Burying a charged protein surface is costly, because each carboxylate that leaves water needs a new partner. The site studied here, on a phage protein from Acetobacter, posed this problem: its helices and loops were rich in glutamate and aspartate, interspersed with tyrosine, histidine and arginine. The binder was an antibody Fv. Nothing was measured in the laboratory, and every structure and effect described is a computed prediction.

Target sequence: MSQPKESALVAQAFQSILEKSGQNCVTLPWADVYAIADRKHWTDKAHEETRYELHDRGITIGYGKHFVIVAKDEDFAPLKGASA

Starting Fv: VH: QVQLVQSGAEVVKPGASVKVSCKASGYTFTDQEIHWVRQAPGQGLEWIGSIYPKLDKTNYAQKFQGRATLTVDTSISTAYMELSRLRSDDTAVYYCTRKNWNGPRALDVWGKGTTVTVSS VL: DIVMTQTPLSLSVTPGQPASISCKSSQSPRDGGGNYVFSWYLQKPGQSPQSLIYKVSNRFSGVPDRFSGSGSGTDFTLKISRVEAEDVGVYYCGQSLNHRVTFGSGTKVEIK

The predicted pose of the binder on its target:
Amino acid sequence: MSQPKESALVAQAFQSILEKSGQNCVTLPWADVYAIADRKHWTDKAHEETRYELHDRGITIGYGKHFVIVAKDEDFAPLKGASA
Amino acid sequence: QVQLVQSGAEVVKPGASVKVSCKASGYTFTDQEIHWVRQAPGQGLEWIGSIYPKLDKTNYAQKFQGRATLTVDTSISTAYMELSRLRSDDTAVYYCTRKNWNGPRALDVWGKGTTVTVSS
Amino acid sequence: DIVMTQTPLSLSVTPGQPASISCKSSQSPRDGGGNYVFSWYLQKPGQSPQSLIYKVSNRFSGVPDRFSGSGSGTDFTLKISRVEAEDVGVYYCGQSLNHRVTFGSGTKVEIK
Repeated sequence: MSQPKESALVAQAFQSILEKSGQNCVTLPWADVYAIADRKHWTDKAHEETRYELHDRGITIGYGKHFVIVAKDEDFAPLKGASA
Repeated sequence: QVQLVQSGAEVVKPGASVKVSCKASGYTFTDQEIHWVRQAPGQGLEWIGSIYPKLDKTNYAQKFQGRATLTVDTSISTAYMELSRLRSDDTAVYYCTRKNWNGPRALDVWGKGTTVTVSS
Repeated sequence: DIVMTQTPLSLSVTPGQPASISCKSSQSPRDGGGNYVFSWYLQKPGQSPQSLIYKVSNRFSGVPDRFSGSGSGTDFTLKISRVEAEDVGVYYCGQSLNHRVTFGSGTKVEIK
């Protein structure tokens, strides 16, 4: 695997993983994310392209230091009335 | 308040090109999509294409692929639609509109439209 | 692309009476999160389109509650419980999935 996958194929893979899990939210170790994307590194551009492709699939992605979070966007109701 | 302000009416000859501008205000321009929609006299709404300013990513309706070019200038929060090789049936009102990614995911703000008349 | 088929093409309604507009899609405008990315728009005479309903049934701010949307799968409906003079115009359904948009052909609503 010498070429990075296109962001649309990466997004499809994340969607498939989420759907197969039967969960509204999963976490993935970065090793799995790199394998899914056929990449050694995950650039800022890759972050935004993947978010772009996932957004209209109704899926949100969060890039943590140790794990990546993939979730159905509608199934996460925002906290309302919060104050700091 | 969110606004999309379009350039003025154009009268052009067949075979020419036209470039319509759409200046956005009241939101972070790079966070939302801009879509272009036209309406010929007495006709319905026809989608031309979209642009996501943050990535300069475009999508075009098949009918307009190769004739329409969507661009942005993020320094002035402005989107452009250029249509080349104009024909008389390109006479229409051209709208820019915003697709709001947050919540609605619908075309929630519309420009007032730019009338383009293609006349020999 | 998803084809949107809208019926009827026109309605002539007595003031204060209900109106109903149907929109059928060639495939479901449902995303991977389970959302229907389906909206209703109104174009009043001489104006730009304006947004009425998003995600099937949610009214935009300022839209009167006599407007209601419903549907699932490929079948969607806009209802106006009591038509008023200010409701005259052309109604469009539209889907905005996958960074693309398709519209229905429109339904002209008039007062008789």

Residues are numbered sequentially along each chain, rather than by an antibody convention. Each variant was made from, and compared with, the best design up to that point, called the working design.

## Variant 1: heavy-chain K54E and W101F

In CDR-H2, K54 formed a salt bridge with target E48. In CDR-H3, W101 lay against target Y52 and H55, hydrogen bonding to the latter through its backbone. Replacing both left predicted binding essentially unchanged, and the starting design was retained. E54 made no lasting contact, whereas F101 preserved the tryptophan's interactions. The salt bridge therefore seemed dispensable, and a smaller ring adequate.

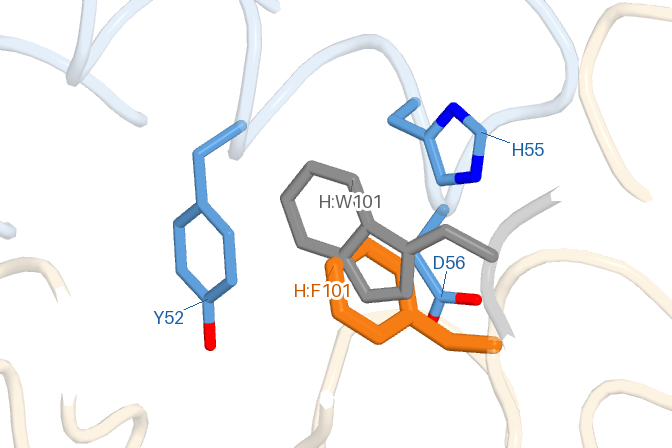
Heavy-chain W101F near target Y52, H55 and D56, with the old side chain gray, the new one orange and target residues blue. Only one of the repeated predictions is pictured each time, with dashes for its possible hydrogen bonds; the discussion ignores those that don't recur across predictions.

## Variant 2: heavy-chain L55Y, light-chain D31E

Heavy-chain L55, in CDR-H2, rested on target E48, E49 and Y52, while light-chain D31, in CDR-L1, touched target R57. The pair of substitutions gave a poorer predicted binder and was dropped. No reliable pose emerged, so contacts could not explain the loss, although tyrosine may have fitted the helix less well than leucine.

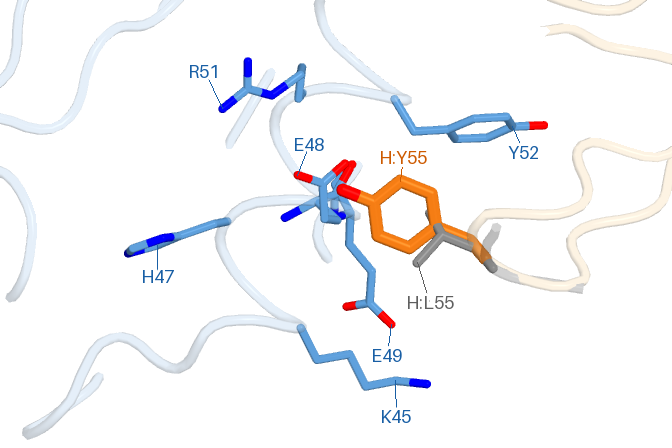
Heavy-chain L55Y, laid onto the earlier pose, near target E48, E49 and Y52.

## Variant 3: heavy-chain G103R, light-chain H99K

Heavy-chain G103, in CDR-H3, had no stable target contact. Light-chain H99, in CDR-L3, packed against and hydrogen bonded to target Y52 and D56. This variant was neither a better nor a poorer predicted binder, and was not kept. R103 paired with target D75 and the new lysine with D56, but heavy-chain K54 and R105 lost their salt bridges, so gains and losses may have cancelled.

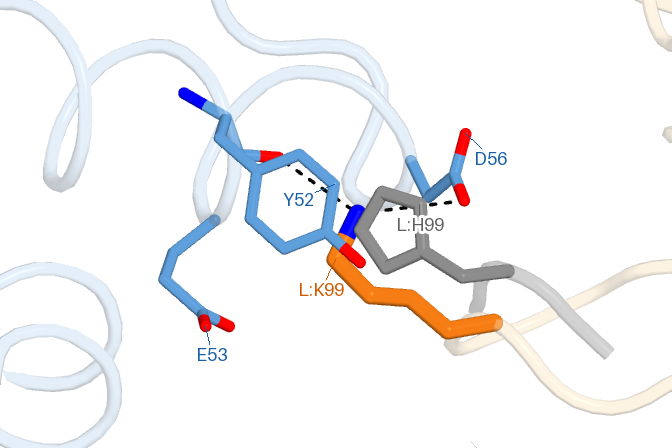
Light-chain H99K beside target Y52, E53 and D56.

## Variant 4: light-chain D31Y and H99K

H99K, at the contact with target Y52 and D56, was next combined with a tyrosine in place of D31, which touched target R57. The result was a better predicted binder and became the working design. Y31 reached target G58 and E74, hydrogen bonding to E74, while the lysine bridged E53 and D56. Removing an acid and adding a base plausibly suited this acidic surface, though neither substitution was tested alone.

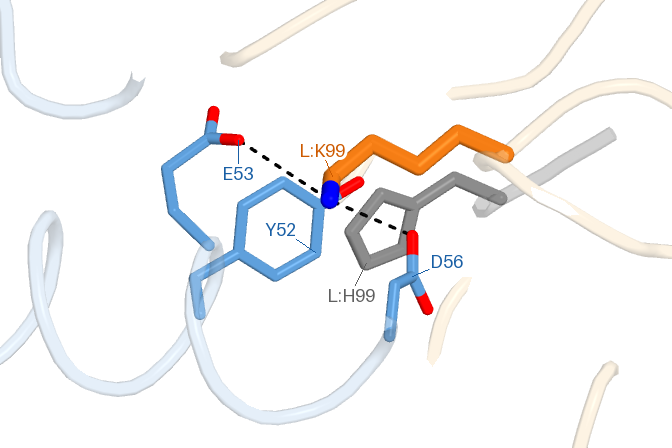
Light-chain H99K with target Y52, E53 and D56.

## Variant 5: heavy-chain L55F and K57G, light-chain N35T

Heavy-chain L55 and K57 both leaned on target Y52, with L55 also covering E48 and E49. Light-chain N35, in CDR-L1, only grazed target E74 and D75. Together the substitutions made a poorer predicted binder, which was discarded. The complex could not be placed with confidence, and disturbed CDR-H2 packing remained only a possible cause.

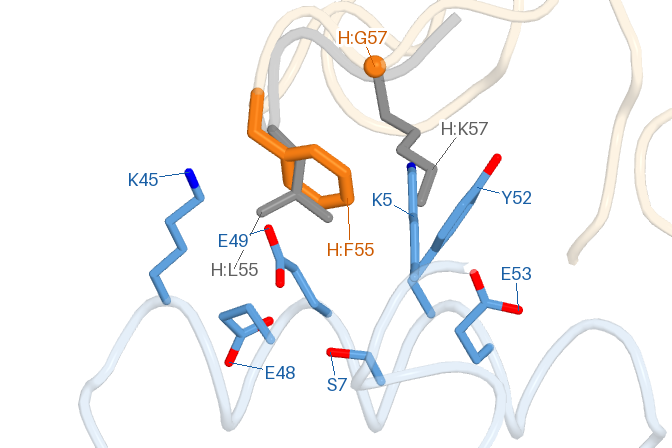
Heavy-chain L55F and K57G near target E48, E49, Y52 and E53.

## Variant 6: heavy-chain K99R, light-chain G33S

Heavy-chain K99, in CDR-H3, made only slight contact with target D56, and the backbone of light-chain G33 hydrogen bonded to target D75. Predicted binding was about the same after substitution, so the working design stood. R99 formed a salt bridge with D56, and S33 bonded to D75. With light-chain K99 already paired to D56, another cation may have added little.

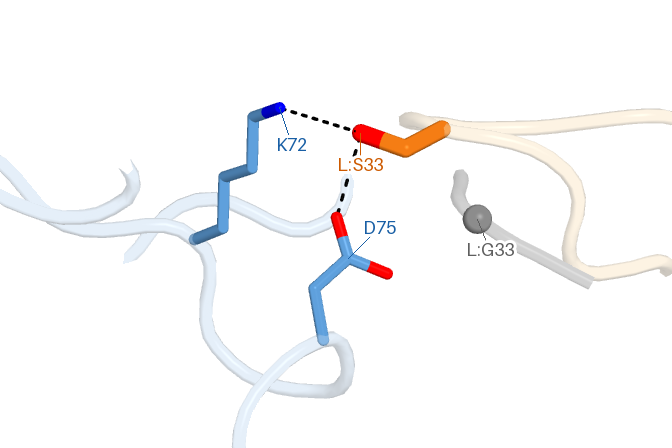
Light-chain G33S near target K72 and D75.

## Variant 7: heavy-chain L55F, light-chain N35R

Phenylalanine again replaced the heavy-chain leucine lying on target E48, E49 and Y52, while arginine replaced the light-chain asparagine at the fringe of E74 and D75. A poorer predicted binder resulted, and neither change was adopted. R35 gained a salt bridge with target E74, but F55 touched target K45 in place of Y52. Losing that packing may have outweighed the new ion pair.

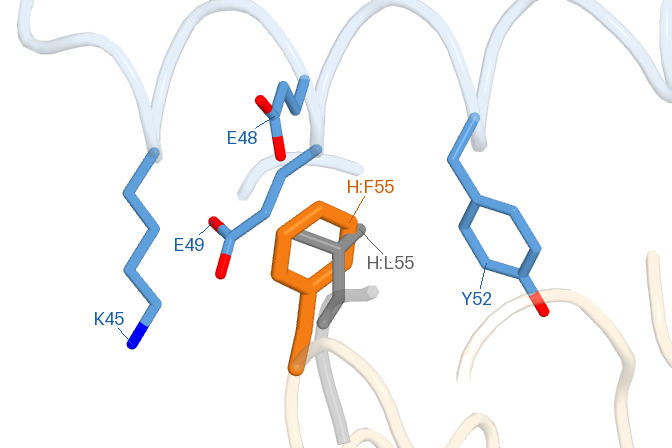
Heavy-chain L55F among target K45, E48, E49 and Y52.

## Variant 8: heavy-chain Y52I, light-chain N98S

Heavy-chain Y52, in CDR-H2, packed against the target's own Y52, and light-chain N98, in CDR-L3, brushed target D56. This variant proved a poorer predicted binder and was set aside. Both new residues kept similar contacts, but light-chain K99 lost its backbone hydrogen bond to D56. That loss, or the removal of an aromatic partner for the target tyrosine, could have been responsible.

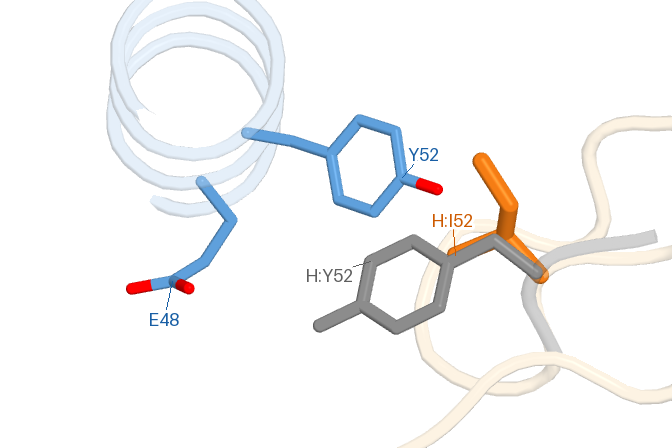
Heavy-chain Y52I beside target E48 and Y52.

## Variant 9: heavy-chain R105N, light-chain G32W

Heavy-chain R105, in CDR-H3, contacted target H55 and formed a salt bridge with E74, whereas light-chain G32 had no persistent partner. The substitutions yielded a better predicted binder, and both were carried forward. N105 hydrogen bonded to H55, and W32 spread across target Q15, L18, E19, I59 and K72. Burial of this partly hydrophobic patch was a plausible source of the gain, although R105N may have contributed.

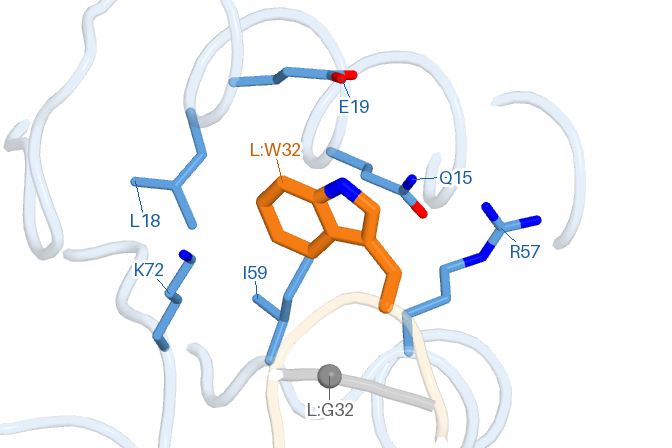
Light-chain G32W near target Q15, L18, E19, I59 and K72.

## Variant 10: heavy-chain L55F, light-chain W32S and K99R

Three packed residues changed together: heavy-chain L55 on the target helix, light-chain W32 on the patch around target L18, and light-chain K99, which touched target Y52 and paired with D56. The variant was a much poorer predicted binder and was rejected. F55 again missed Y52, S32 made only a backbone hydrogen bond to target Q15, and R99 paired with target E53 instead of D56. These losses probably compounded one another.

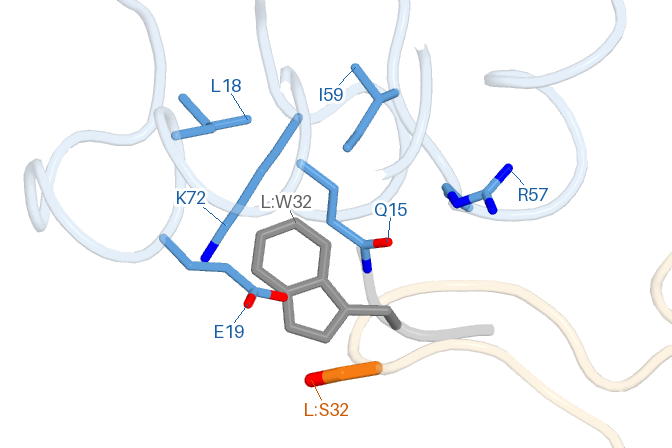
Light-chain W32S near target Q15, L18, E19, I59 and K72.

## Variant 11: heavy-chain L55P, light-chain G34A

Proline was placed at heavy-chain L55, over target E48, E49 and Y52, and alanine at light-chain G34, which scarcely reached target E74 and D75. The outcome was a far poorer predicted binder, leaving the working design in place. No dependable pose was available to explain it. Both substitutions restrict the backbone, so either might have distorted its loop.

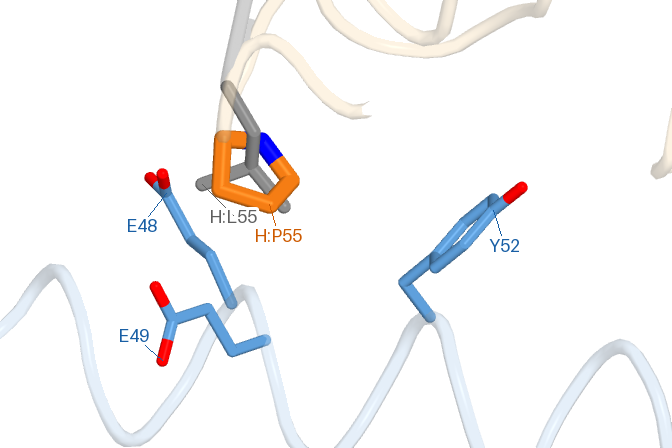
Heavy-chain L55P beside target E48, E49 and Y52.

## Variant 12: heavy-chain G103R, light-chain W32G and N35R

Heavy-chain G103 still lacked a partner, light-chain W32 covered the patch around target L18, and light-chain N35 now hydrogen bonded to target E74. The three substitutions produced a better predicted binder, which became the working design.

The pose shifted. R103 made no stable contact and G32 only skimmed target Q15 and E19, but R35 bonded to the backbone of target D56, lay against R57 and paired with E74. Heavy-chain K99 also gained a salt bridge with D56. This polar network apparently compensated for the tryptophan, although no single substitution could be credited.

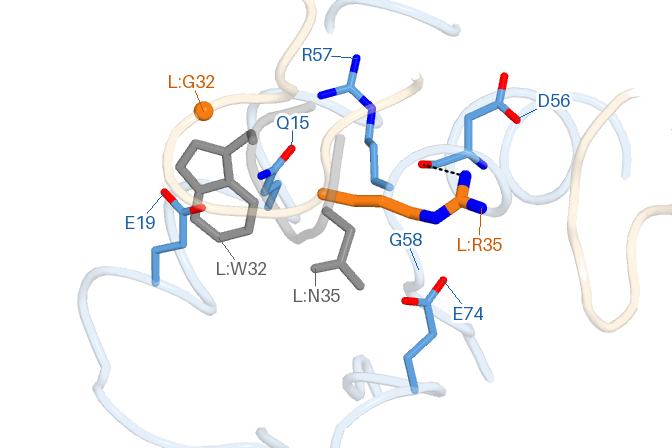
Light-chain W32G and N35R near target Q15, E19, D56, R57 and E74, with the old binder laid onto the new pose.

## Variant 13: heavy-chain K99R, light-chain G33Q

At this stage heavy-chain K99 paired with target D56, and the backbone of light-chain G33 bonded to target E19. Substituting both gave a markedly poorer predicted binder, which was not retained. R99 kept the salt bridge and Q33 lay against E19, but heavy-chain N105 lost its bonds to target H55, and light-chain Y31 its bond to Q15. Arginine, tolerated in variant 6, may have fitted the shifted pose less well.

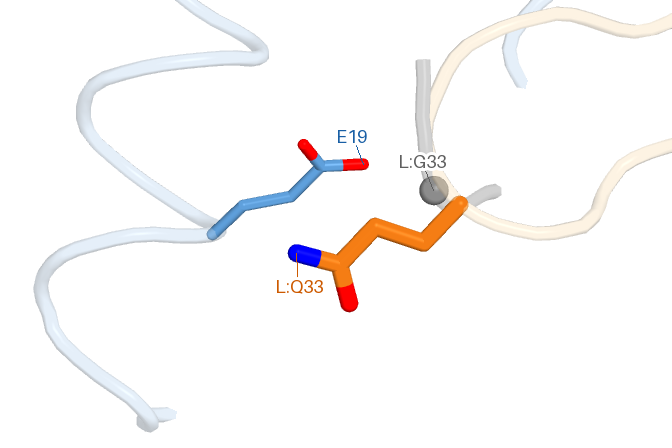
Light-chain G33Q beside target E19.

## Variant 14: light-chain G32A and G33S

G32 lay at the edge of target Q15 and E19, and G33 bonded to E19 through its backbone. Exchanging both glycines made the Fv a poorer predicted binder, so they were kept. A32 added no contact, while S33 left E19 for target Q15 and the R57 backbone. Light-chain Y31 again lost its bond to Q15, suggesting that CDR-L1 had settled less favorably.

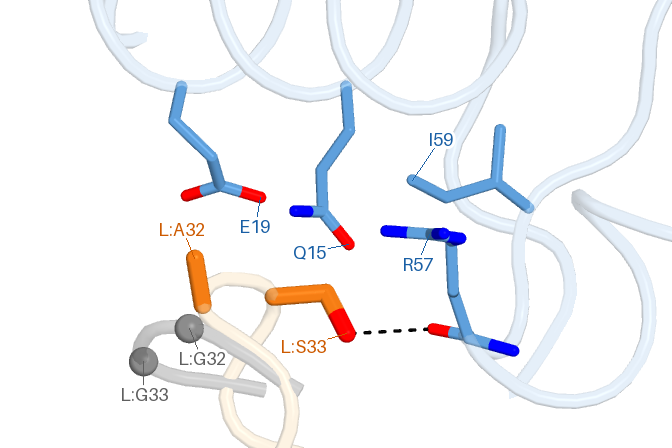
Light-chain G32A and G33S near target Q15, E19, R57 and I59, with the old binder laid onto the new pose.

## Variant 15: heavy-chain P104A, light-chain G33Q

Heavy-chain P104, in CDR-H3, had no lasting target contact, and light-chain G33 held its backbone bond to target E19. This combination was a better predicted binder and replaced the working design. Q33 kept that bond and added packing on E19, while A104 remained out of contact. Heavy-chain K54 and K57 gained salt bridges with target E48 and E49, although N105 lost its bonds to H55. Comparison with variant 13 suggested that the effect of G33Q depended on CDR-H3, which removing proline may have relaxed.

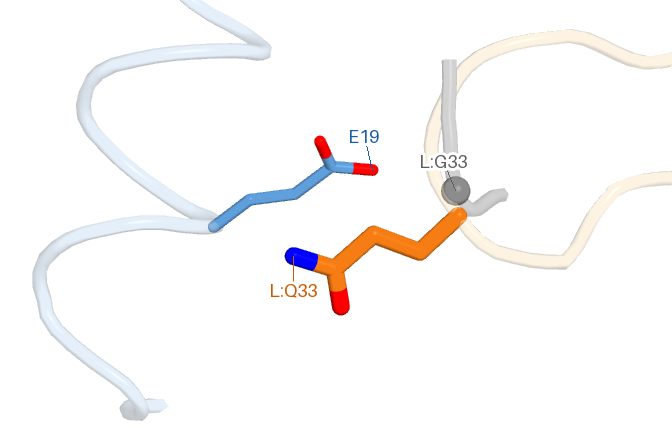
Light-chain G33Q next to target E19.

## Variant 16: light-chain G32V and K55Y

G32 remained marginal to target Q15 and E19, while K55, in CDR-L2, formed salt bridges with target E74 and D75. The variant was a far poorer predicted binder and was discarded. In a shifted pose, V32 met target G58 and K72, Y55 found no stable partner, and heavy-chain K57 lost its bridge to E49. Removing the cation from two neighboring acids was a likely cause, though valine may also have displaced CDR-L1.

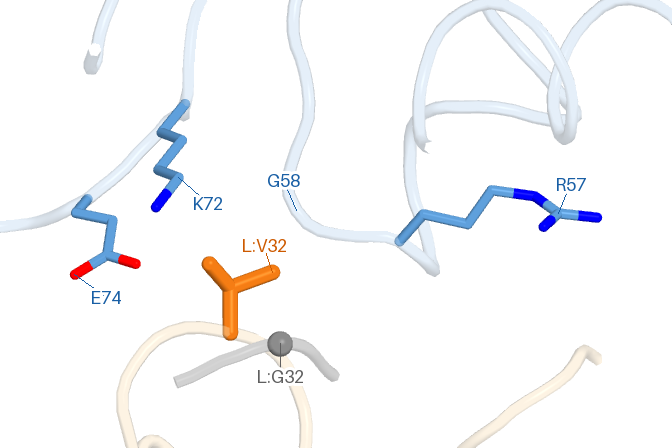
Light-chain G32V near target R57, G58, K72 and E74, with the old binder laid onto the new pose.

## The final design and its target

Variant 15 was the best overall, a far better predicted binder than the starting Fv, with a confidently modelled interface. It carried heavy-chain G103R, P104A and R105N, and light-chain D31Y, G33Q, N35R and H99K.

Final Fv: VH: QVQLVQSGAEVVKPGASVKVSCKASGYTFTDQEIHWVRQAPGQGLEWIGSIYPKLDKTNYAQKFQGRATLTVDTSISTAYMELSRLRSDDTAVYYCTRKNWNRANALDVWGKGTTVTVSS VL: DIVMTQTPLSLSVTPGQPASISCKSSQSPRYGQGRYVFSWYLQKPGQSPQSLIYKVSNRFSGVPDRFSGSGSGTDFTLKISRVEAEDVGVYYCGQSLNKRVTFGSGTKVEIK

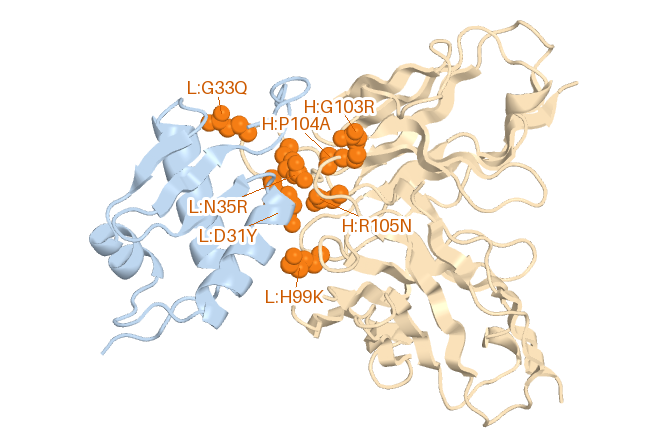
The final complex, with the target pale blue, the binder pale orange and side chains differing from the start as orange spheres.

The predictions favored an interface centered on target Y52 and D56. The tyrosine was best served by aromatic and aliphatic packing from heavy-chain Y52, L55 and W101, with phenylalanine apparently tolerated at 101. The aspartate was met by lysines at position 99 of both chains. Target E74 and D75 called for further cations, with light-chain K55 reaching both and R35 reaching E74. Light-chain Y31 supplied a ring against target R57, and Q33 engaged E19. Light-chain position 32 appeared in improved designs as either tryptophan or glycine, depending on pose.

Because substitutions were always combined, the cautions are inferences. The predictions disfavored aromatics or proline at heavy-chain 55, loss of the ring at heavy-chain 52, serine, alanine or valine at light-chain 32, and loss of the charge at light-chain 55. Extra salt bridges did not guarantee improvement: the favored designs placed cations beside the target's acids while preserving the packing around its Y52.